Fitting a minibinder to a DinB-like protein from Planococcus

How does a small helical protein hold on to a surface where charged and greasy groups lie side by side? This site on a DinB-like domain-containing protein from Planococcus is made largely of loops, with lysines scattered among nonpolar side chains. Covering nonpolar surface is generally favorable, but a polar group that loses its water needs a new partner.

Target sequence: MRNEENARIRHTILKKVESYDDQALNEKPSENEWSAMQILDHLHKMEEAITAGVAKTAEKNQRKKAMKKPIQVSVSRKLKVDAPNHTVPEDRFFTLEEMKEKLNDSRNRLYEVYTHADEETLENNSMPHPVFGDVPLVQWFPFIGYHEKRHLAQLEETLSKIDEKKK

Starting binder, 81 residues: MSEKEEAIEEIKRRAREDGNYDELQALFLEAILESLDDDGAFRRALAEIIERSPPDEDYSPEEIIEDAERLHRELKRALGR

Folding the sequences together gives this model.
């Protein structure tokens, strides 16, 4: 779980957006689609929500152990899962500099929580996912990576639509 | 090979490449995804996995079956079945 994969995925995401100006990143491709910046804000909010849930569950340590779940399927965009309401991105303008700071802050908080929790506590507690049911806390770290990888594909589509508008 | 089978193999390949692959998780995932439309096949695959696995000290066979059946239903819904 403390592997380099999450960092590699995040780096790829940030690399995709670095050549665009803030205005382009905040442009919605259509009324019903998130902008690139809104996708990033959603990643930040999801990371915050998971980090807070893991920290709270580990602190309570109620020993609600659960079987490991096949979280890798969450990469698939064919799975129809709505974003939790509290992770829906804000409808406002962000600069890329602001968003990078938000993403860095939420990633550092995530690392802090997983560094300070003991492994036995992470293995023996769980919190719920709407599709997978109770997911052991050890799996929520790599889950963030799969979730971001799913949204990387969405981000690439959004940026492609922005590129098309410049033609 | 069907679109579903290709998607399943791609998901499994990505999980192995990412280093998050667990052999028991892969067996459950295979049983669920290969048997989305055939409850009988799913139950037979599940029984085989449980028979071949070491006994779980925390979960009865019945609890394992219930968890796997719940996941089978939820993945069917999430895949539009």
């Amino acid at each position: 779980m403390r592997n380099e994969e999450n960092a590699r995925i995040r780096h790829t995401i940030l690399k995709k957006v670095e050549s665009y100006d803030d205005q382009a990143l905040n442009e919605k491709p259509s009324e019903n689609e998130w902008s690139a910046m809104q996708i990033l804000d959603h990643l930040h909010k999801m990371e915050e929500a998971i980090t807070a849930g893991v920290a709270k569950t580990a602190e309570k340590n109620q020993r609600k152990k659960a079987m490991k779940k096949p979280i890798q399927v969450s990469v698939s965009r064919k799975l129809k899962v709505d974003a939790p309401n509290h992770t829906v991105p804000e409808d406002r303008f962000f600069t890329l500099e602001e968003m990078k700071e938000k993403l860095n802050d939420s990633r550092n908080r995530l690392y802090e929580v997983y560094t300070h929790a003991d492994e036995e506590t992470l293995e023996n507690n769980s919190m719920p996912h709407p599709v997978f049911g109770d997911v052991p806390l050890v799996q929520w770290f790599p889950f963030i990576g799969y979730h971001e990888k799913r949204h990387l594909a969405q981000l690439e589509e959004t940026l492609s639509k922005i590129d098309e508008k410049k033609k | 090979m069907s679109e579903k089978e290709e998607a399943i193999e791609e998901i499994k390949r990505r999980a192995r490449e990412d280093g998050n692959y667990d052999e028991l998780q892969a067996l459950f995932l295979e049983a669920i995804l290969e048997s989305l439309d055939d409850d009988g096949a799913f139950r037979r695959a599940l029984a085989e996995i449980i028979e071949r696995s070491p006994p779980d000290e925390d979960y009865s066979p019945e609890e394992i079956i219930e968890d796997a059946e719940r996941l089978h239903r939820e993945l069917k819904r999430a895949l539009g079945r």

Each candidate alters the current lead and is compared with it, beginning with the starting binder. All structures and effects on binding are computed rather than measured, and they may be mistaken.

1. What does A78D do in the binder's helix 4? Prediction: it is very harmful. Binder Ala78 rests against target Leu79 and shares a backbone hydrogen bond with target Lys80. With aspartate, the binder cannot be placed reliably, perhaps because a charge is costly so close to a leucine.

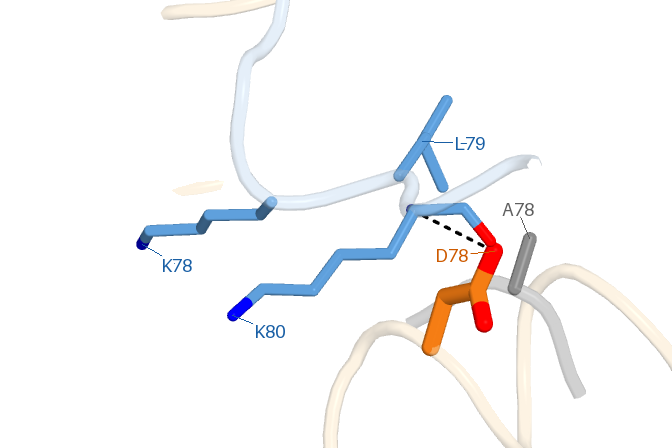
A78D is shown with the old side chain in gray, the new one in orange, and target Lys78, Leu79 and Lys80 in blue. Only one of the repeated predictions is pictured each time, with dashes for its possible hydrogen bonds; some don't hold up in repeat predictions, and the text doesn't count them.

2. How does the longer acid of A78E fare? Prediction: this candidate binds far more weakly, again with no dependable model of the complex. Extra reach does not rescue the charge, which suggests that the close backbone approach at Ala78 suits something small and nonpolar.

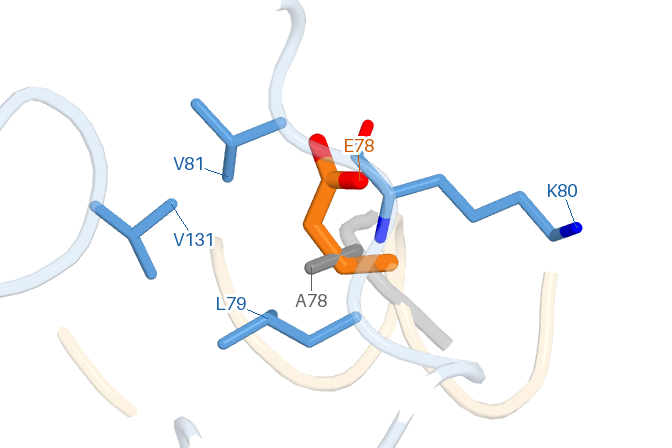
A78E is shown with target Leu79, Lys80, Val81 and Val131.

3. What happens with E74N and L75F together in helix 4? Prediction: the effect is strongly positive, and this becomes the current lead. Binder Leu75 only grazes target Val73, Leu79 and Val131, whereas Phe75 packs against all three and Phe132. Binder Asn74 keeps the glutamate's contact with target Val131 and adds a hydrogen bond to its backbone. In helix 1, binder Glu10 gains contacts with target Ser76 and Lys78. The ring plausibly fills a nonpolar hollow, but the two changes share the credit.

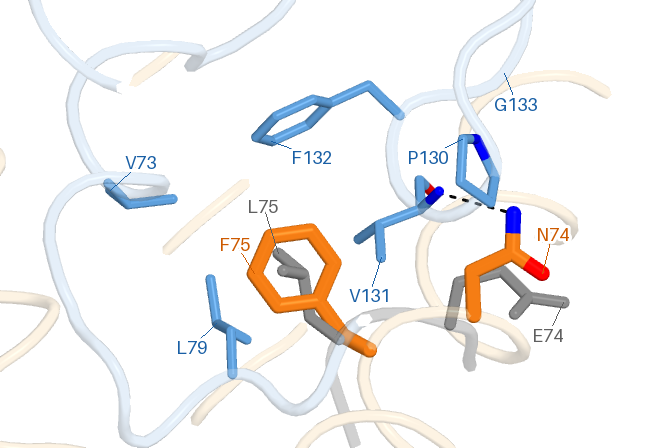
L75F and E74N appear with target Val73, Leu79, Pro130, Val131 and Phe132.

4. What does a ring in helix 1, I11F, bring? Prediction: the candidate underperforms in silico. Binder Ile11 touches target Val73 and Leu79, while Phe11 meets Ser76 instead. Trading two nonpolar partners for a polar one may explain the loss.

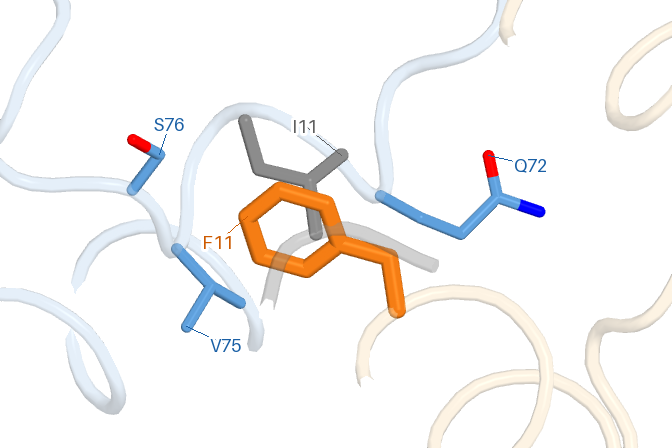
I11F is shown near target Gln72, Val75 and Ser76, with the old binder laid onto the new pose.

5. How do two tryptophans, Q25W and F75W, affect binding? Prediction: they are very harmful. In the current lead, Gln25 of helix 2 hydrogen-bonds to target Gln72 and the Lys69 backbone, and binder Phe75 sits among four nonpolar residues. The candidate has no trustworthy pose. Excess bulk is a possible cause, at either position.

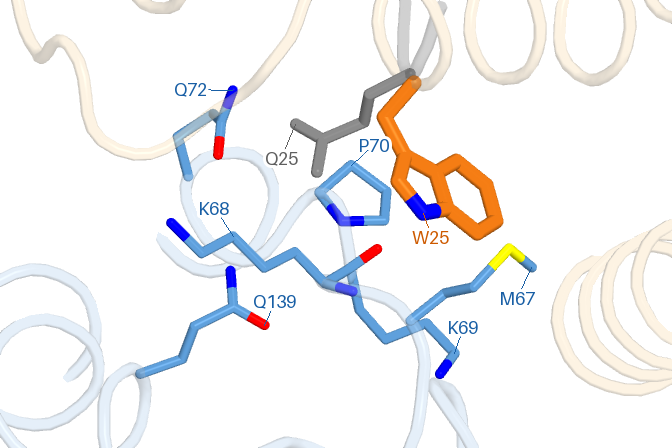
Q25W appears with target Lys68, Lys69, Pro70 and Gln72.

6. What follows from Y21L, in the loop after the binder's helix 1? Prediction: the candidate binds more tightly and becomes the current lead. Binder Tyr21 only brushes target Gln72, but Leu21 settles against target Pro70. Leucine seems to suit the nonpolar proline ring well enough to offset binder Gln25 losing several contacts.

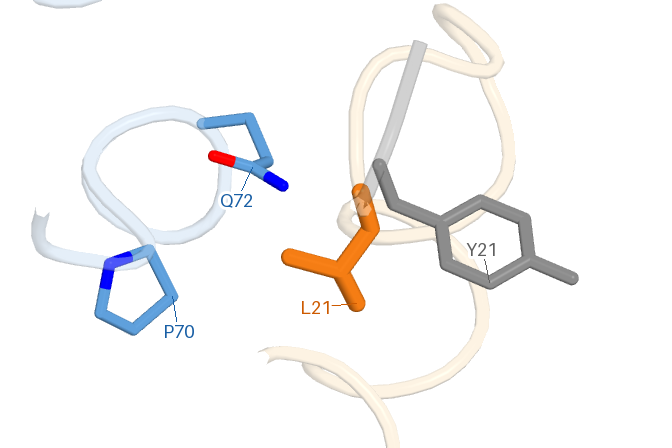
Y21L is shown beside target Pro70 and Gln72.

7. What is the effect of L21F with L79Y, near the end of helix 4? Prediction: it is strongly negative. Binder Phe21 gives up target Pro70 and finds no lasting partner. Binder Tyr79 keeps target Leu79 and adds Lys78, while binder Glu10 loses target Ser76 and Lys78. Either ring could be responsible.

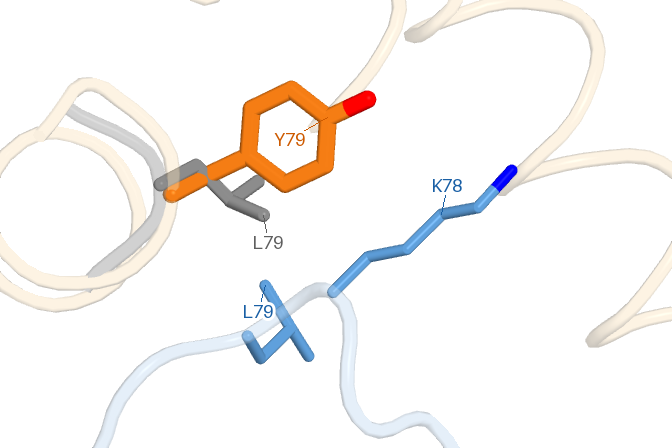
L79Y is shown with target Lys78 and Leu79.

8. How do A15M in helix 1 and N20W in the following loop perform? Prediction: the pair is far inferior by the score. Binder Met15 makes no steady contact. Binder Trp20 reaches target Gln72 and Val73, but the hydrogen bonds from binder Asn20 and Asp18 to target Tyr146 both disappear. The new packing may not repay those losses.

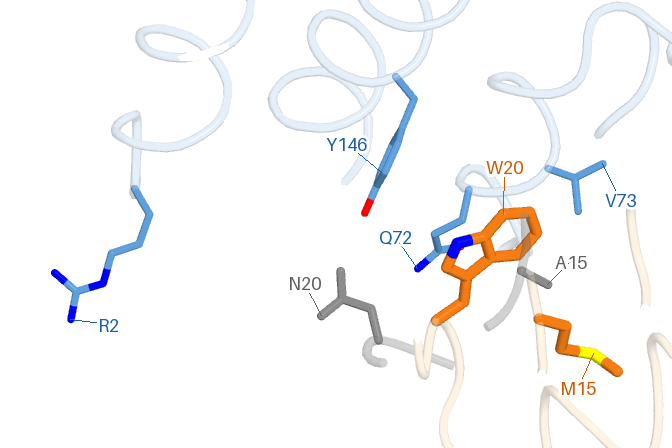
N20W and A15M appear with target Arg2, Gln72, Val73 and Tyr146.

9. What do D58L and Y59I do in the loop before helix 4? Prediction: binding is much weaker. Binder Leu58 still touches target Lys65 but cannot form the aspartate's salt bridge. Binder Ile59 lacks the tyrosine's hydrogen bonds to the backbone of target Ala66 and Met67, and no longer packs against Met67. The lost charge pairing is a plausible cause, though it is not tested alone.

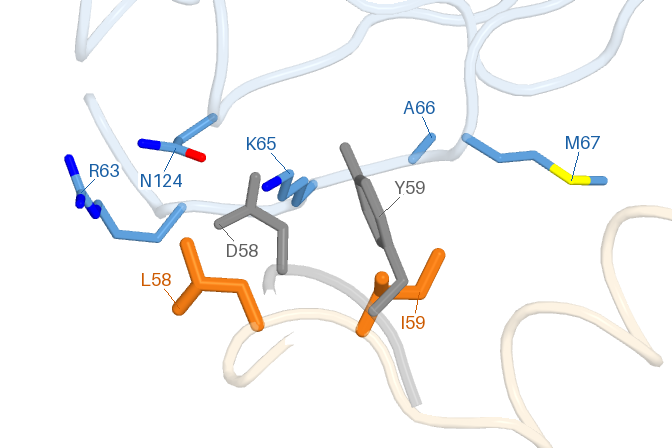
Y59I and D58L are shown near target Lys65, Ala66, Met67 and Asn124, with the old binder laid onto the new pose.

10. What does L79Y do by itself? Prediction: it is very harmful. Binder Tyr79 touches target Leu79, as the leucine does, but binder Glu10 again loses target Ser76, and binder Arg70 loses target Gly133. The larger, more polar side chain may disturb how the binder sits. This change could account for much of the loss in candidate 7.

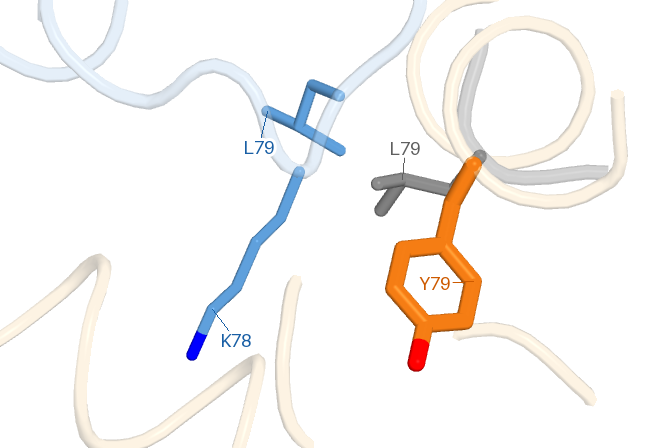
L79Y appears beside target Lys78 and Leu79.

11. How does R14L in helix 1 combine with Y59F? Prediction: the candidate outperforms the current lead in silico and replaces it. Binder Arg14 touches only target Val75, while Leu14 covers Val73, Val75 and Ser76. Binder Phe59 forgoes the tyrosine's hydrogen bonds and lies along target Lys65, Ala66 and Met67. Binder Glu10 gains a salt bridge to target Lys78, although binder Asn20 loses its bond to target Tyr146. Broader packing may explain the gain, but neither change is isolated.

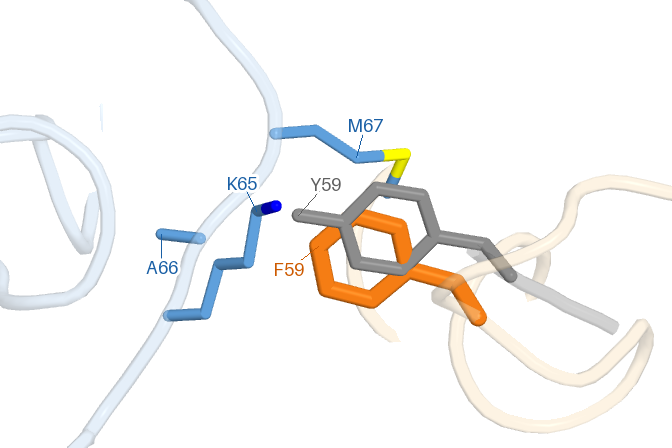
Y59F is shown with target Lys65, Ala66 and Met67.

12. What comes of E10F in helix 1? Prediction: the effect is negative. Binder Glu10 hydrogen-bonds to target Ser76 and pairs with the charge of Lys78. Phenylalanine can do neither and merely touches the serine, which probably outweighs the contacts gained by binder Asn20 and Leu21.

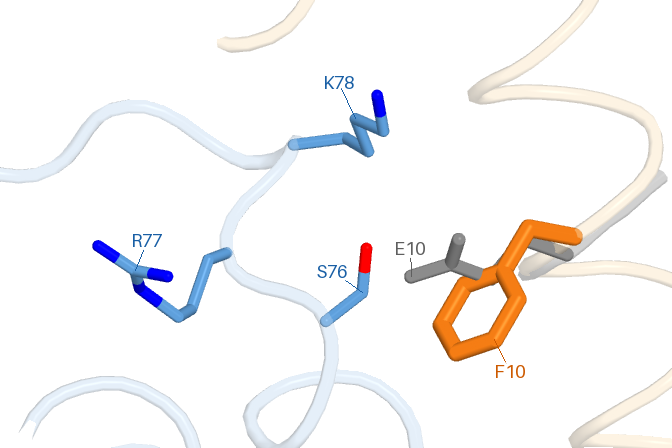
E10F appears with target Ser76, Arg77 and Lys78.

13. What about L14T with R81Y, at the binder's last residue? Prediction: the pair is harmless, with about the same standing, and the current lead stays. Binder Thr14 hardly reaches the target, and Tyr81 drops the arginine's contact with target Lys80. Either those contacts matter little, or the restored bond from binder Asn20 to target Tyr146 compensates.

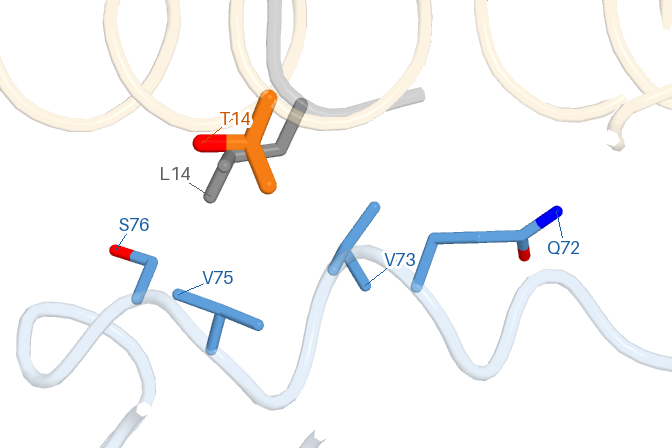
L14T is shown with target Gln72, Val73, Val75 and Ser76.

14. Where do L21F and F59I leave the binder? Prediction: it is inferior by the score. Binder Ile59 keeps the same three target partners as Phe59, whereas binder Phe21 leaves target Pro70 and only skims Gln72. This fits a preference for leucine over a ring at position 21, though Ile59 may also contribute.

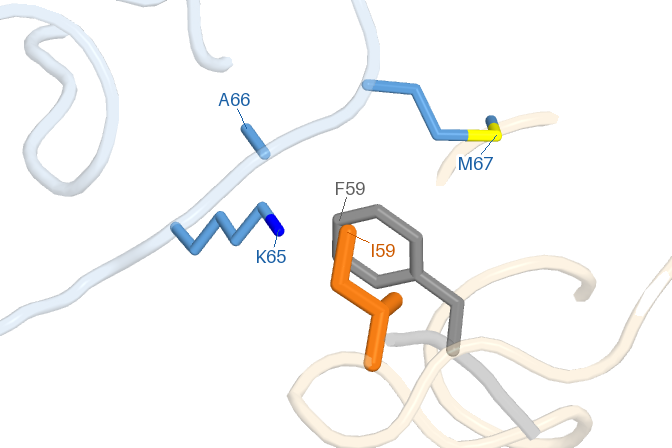
F59I appears with target Lys65, Ala66 and Met67.

15. How does a positive charge in helix 4, L71R, affect binding? Prediction: there is little difference, and the change is not kept. Binder Arg71 packs against target Lys69 and Phe132 just as Leu71 does, so its hydrocarbon stem may stand in for the leucine.

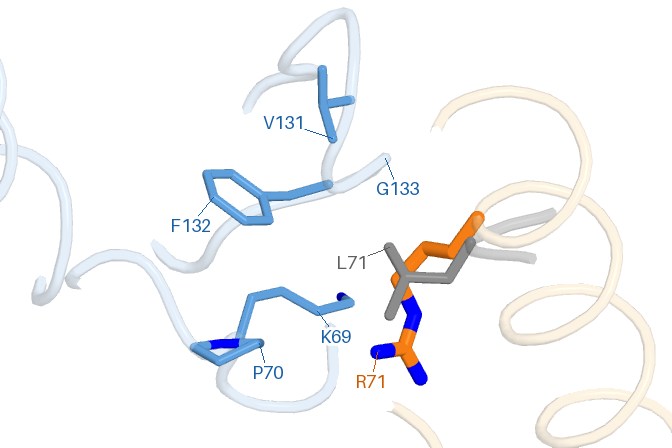
L71R is shown with target Lys69, Pro70, Val131 and Phe132.

16. What results from I11W with Q25W? Prediction: the candidate binds more weakly. Binder Trp11 keeps target Val73, adds Lys78 and Leu79, and hydrogen-bonds to Ser76. Binder Trp25 keeps a bond to the backbone of target Lys68 but loses the one to Lys69. Binder Arg70 also loses its salt bridge to target Asp134, and the Leu79 residues of the two chains part. Bulky rings may gain local contacts at the expense of the fit elsewhere.

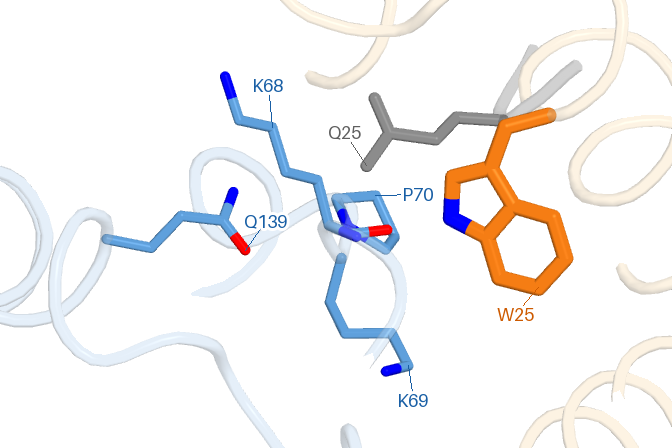
Q25W appears with target Lys68, Lys69, Pro70 and Gln139.

17. What do two isoleucines, E17I and L79I, contribute? Prediction: the effect is about neutral, and the current lead stands. Binder Glu17 in helix 1 scarcely reaches target Lys149, and Ile17 has no stable partner. Binder Ile79 preserves the contact with target Leu79, suggesting that an aliphatic side chain of this size is enough.

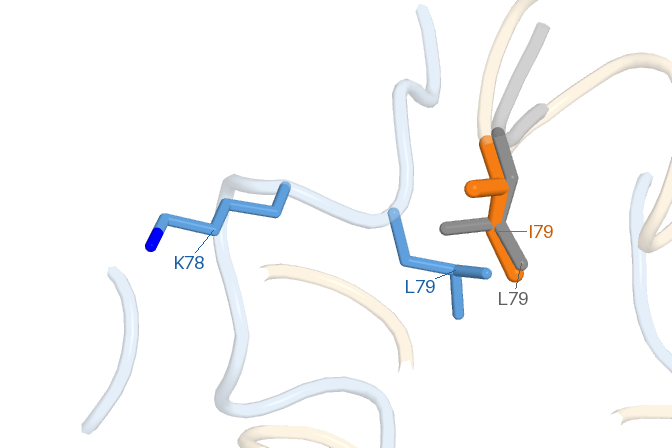
L79I is shown beside target Lys78 and Leu79.

18. How does L14F fare with R81I? Prediction: the candidate roughly ties with the current lead and is not adopted. Binder Phe14 retains target Val75 and Ser76 but loses Val73, and binder Ile81 lets go of target Lys80. As in candidate 13, both positions appear tolerant.

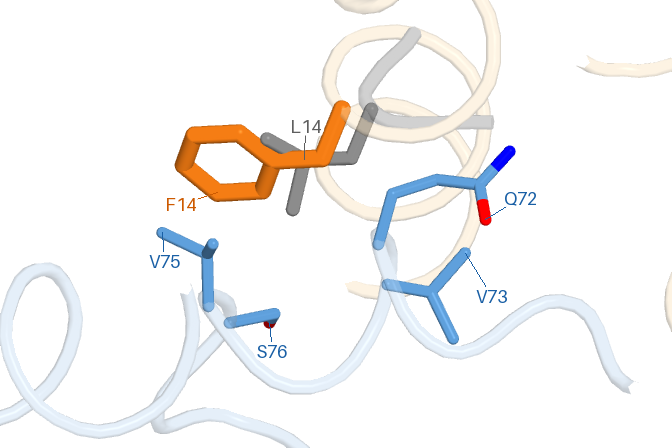
L14F appears with target Gln72, Val73, Val75 and Ser76.

The best design overall is candidate 11, which carries R14L, Y21L, Y59F, E74N and L75F. It is predicted to bind far more tightly than the starting binder, and its interface is modelled with confidence.

Final sequence: MSEKEEAIEEIKRLAREDGNLDELQALFLEAILESLDDDGAFRRALAEIIERSPPDEDFSPEEIIEDAERLHRNFKRALGR

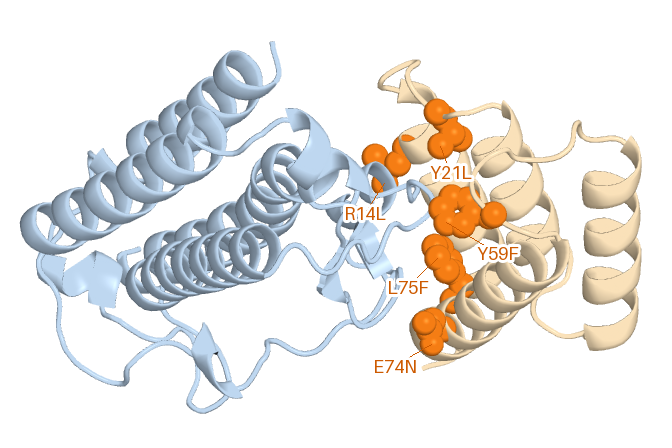
The whole final complex is shown with the target in pale blue, the binder in pale orange, and the side chains that differ from the start as orange spheres.

What does this target want from a binder? The predictions favor a nonpolar center with closely matched side chains. Binder Phe75 covers target Val73, Leu79, Val131 and Phe132, and beside it Asn74 bonds to the target backbone, a pair that brings the largest predicted gain. Around them, the favored binder has a small alanine at 78, leucine or isoleucine at 79, isoleucine at 11, and leucine at 21 against target Pro70. Binder Phe59 and Leu14 are favored as a pair, although position 14 appears to accept other side chains, as do 17, 71 and 81.

At the rim, the predictions favor polar partners, most directly binder Glu10 for target Ser76 and Lys78. The final model also pairs binder Asp58 with target Lys65, binder Asp67 with target Lys69, binder Arg70 with target Asp134, binder Asp18 with target Tyr146, and binder Gln25 with the target backbone. The predictions argue against acids at binder position 78, tyrosine at 79, and phenylalanine at 10 or 11. Less directly, since these appear only in paired changes, they disfavor tryptophan at 11, 20, 25 or 75, methionine at 15, phenylalanine at 21, leucine at 58 and isoleucine at 59.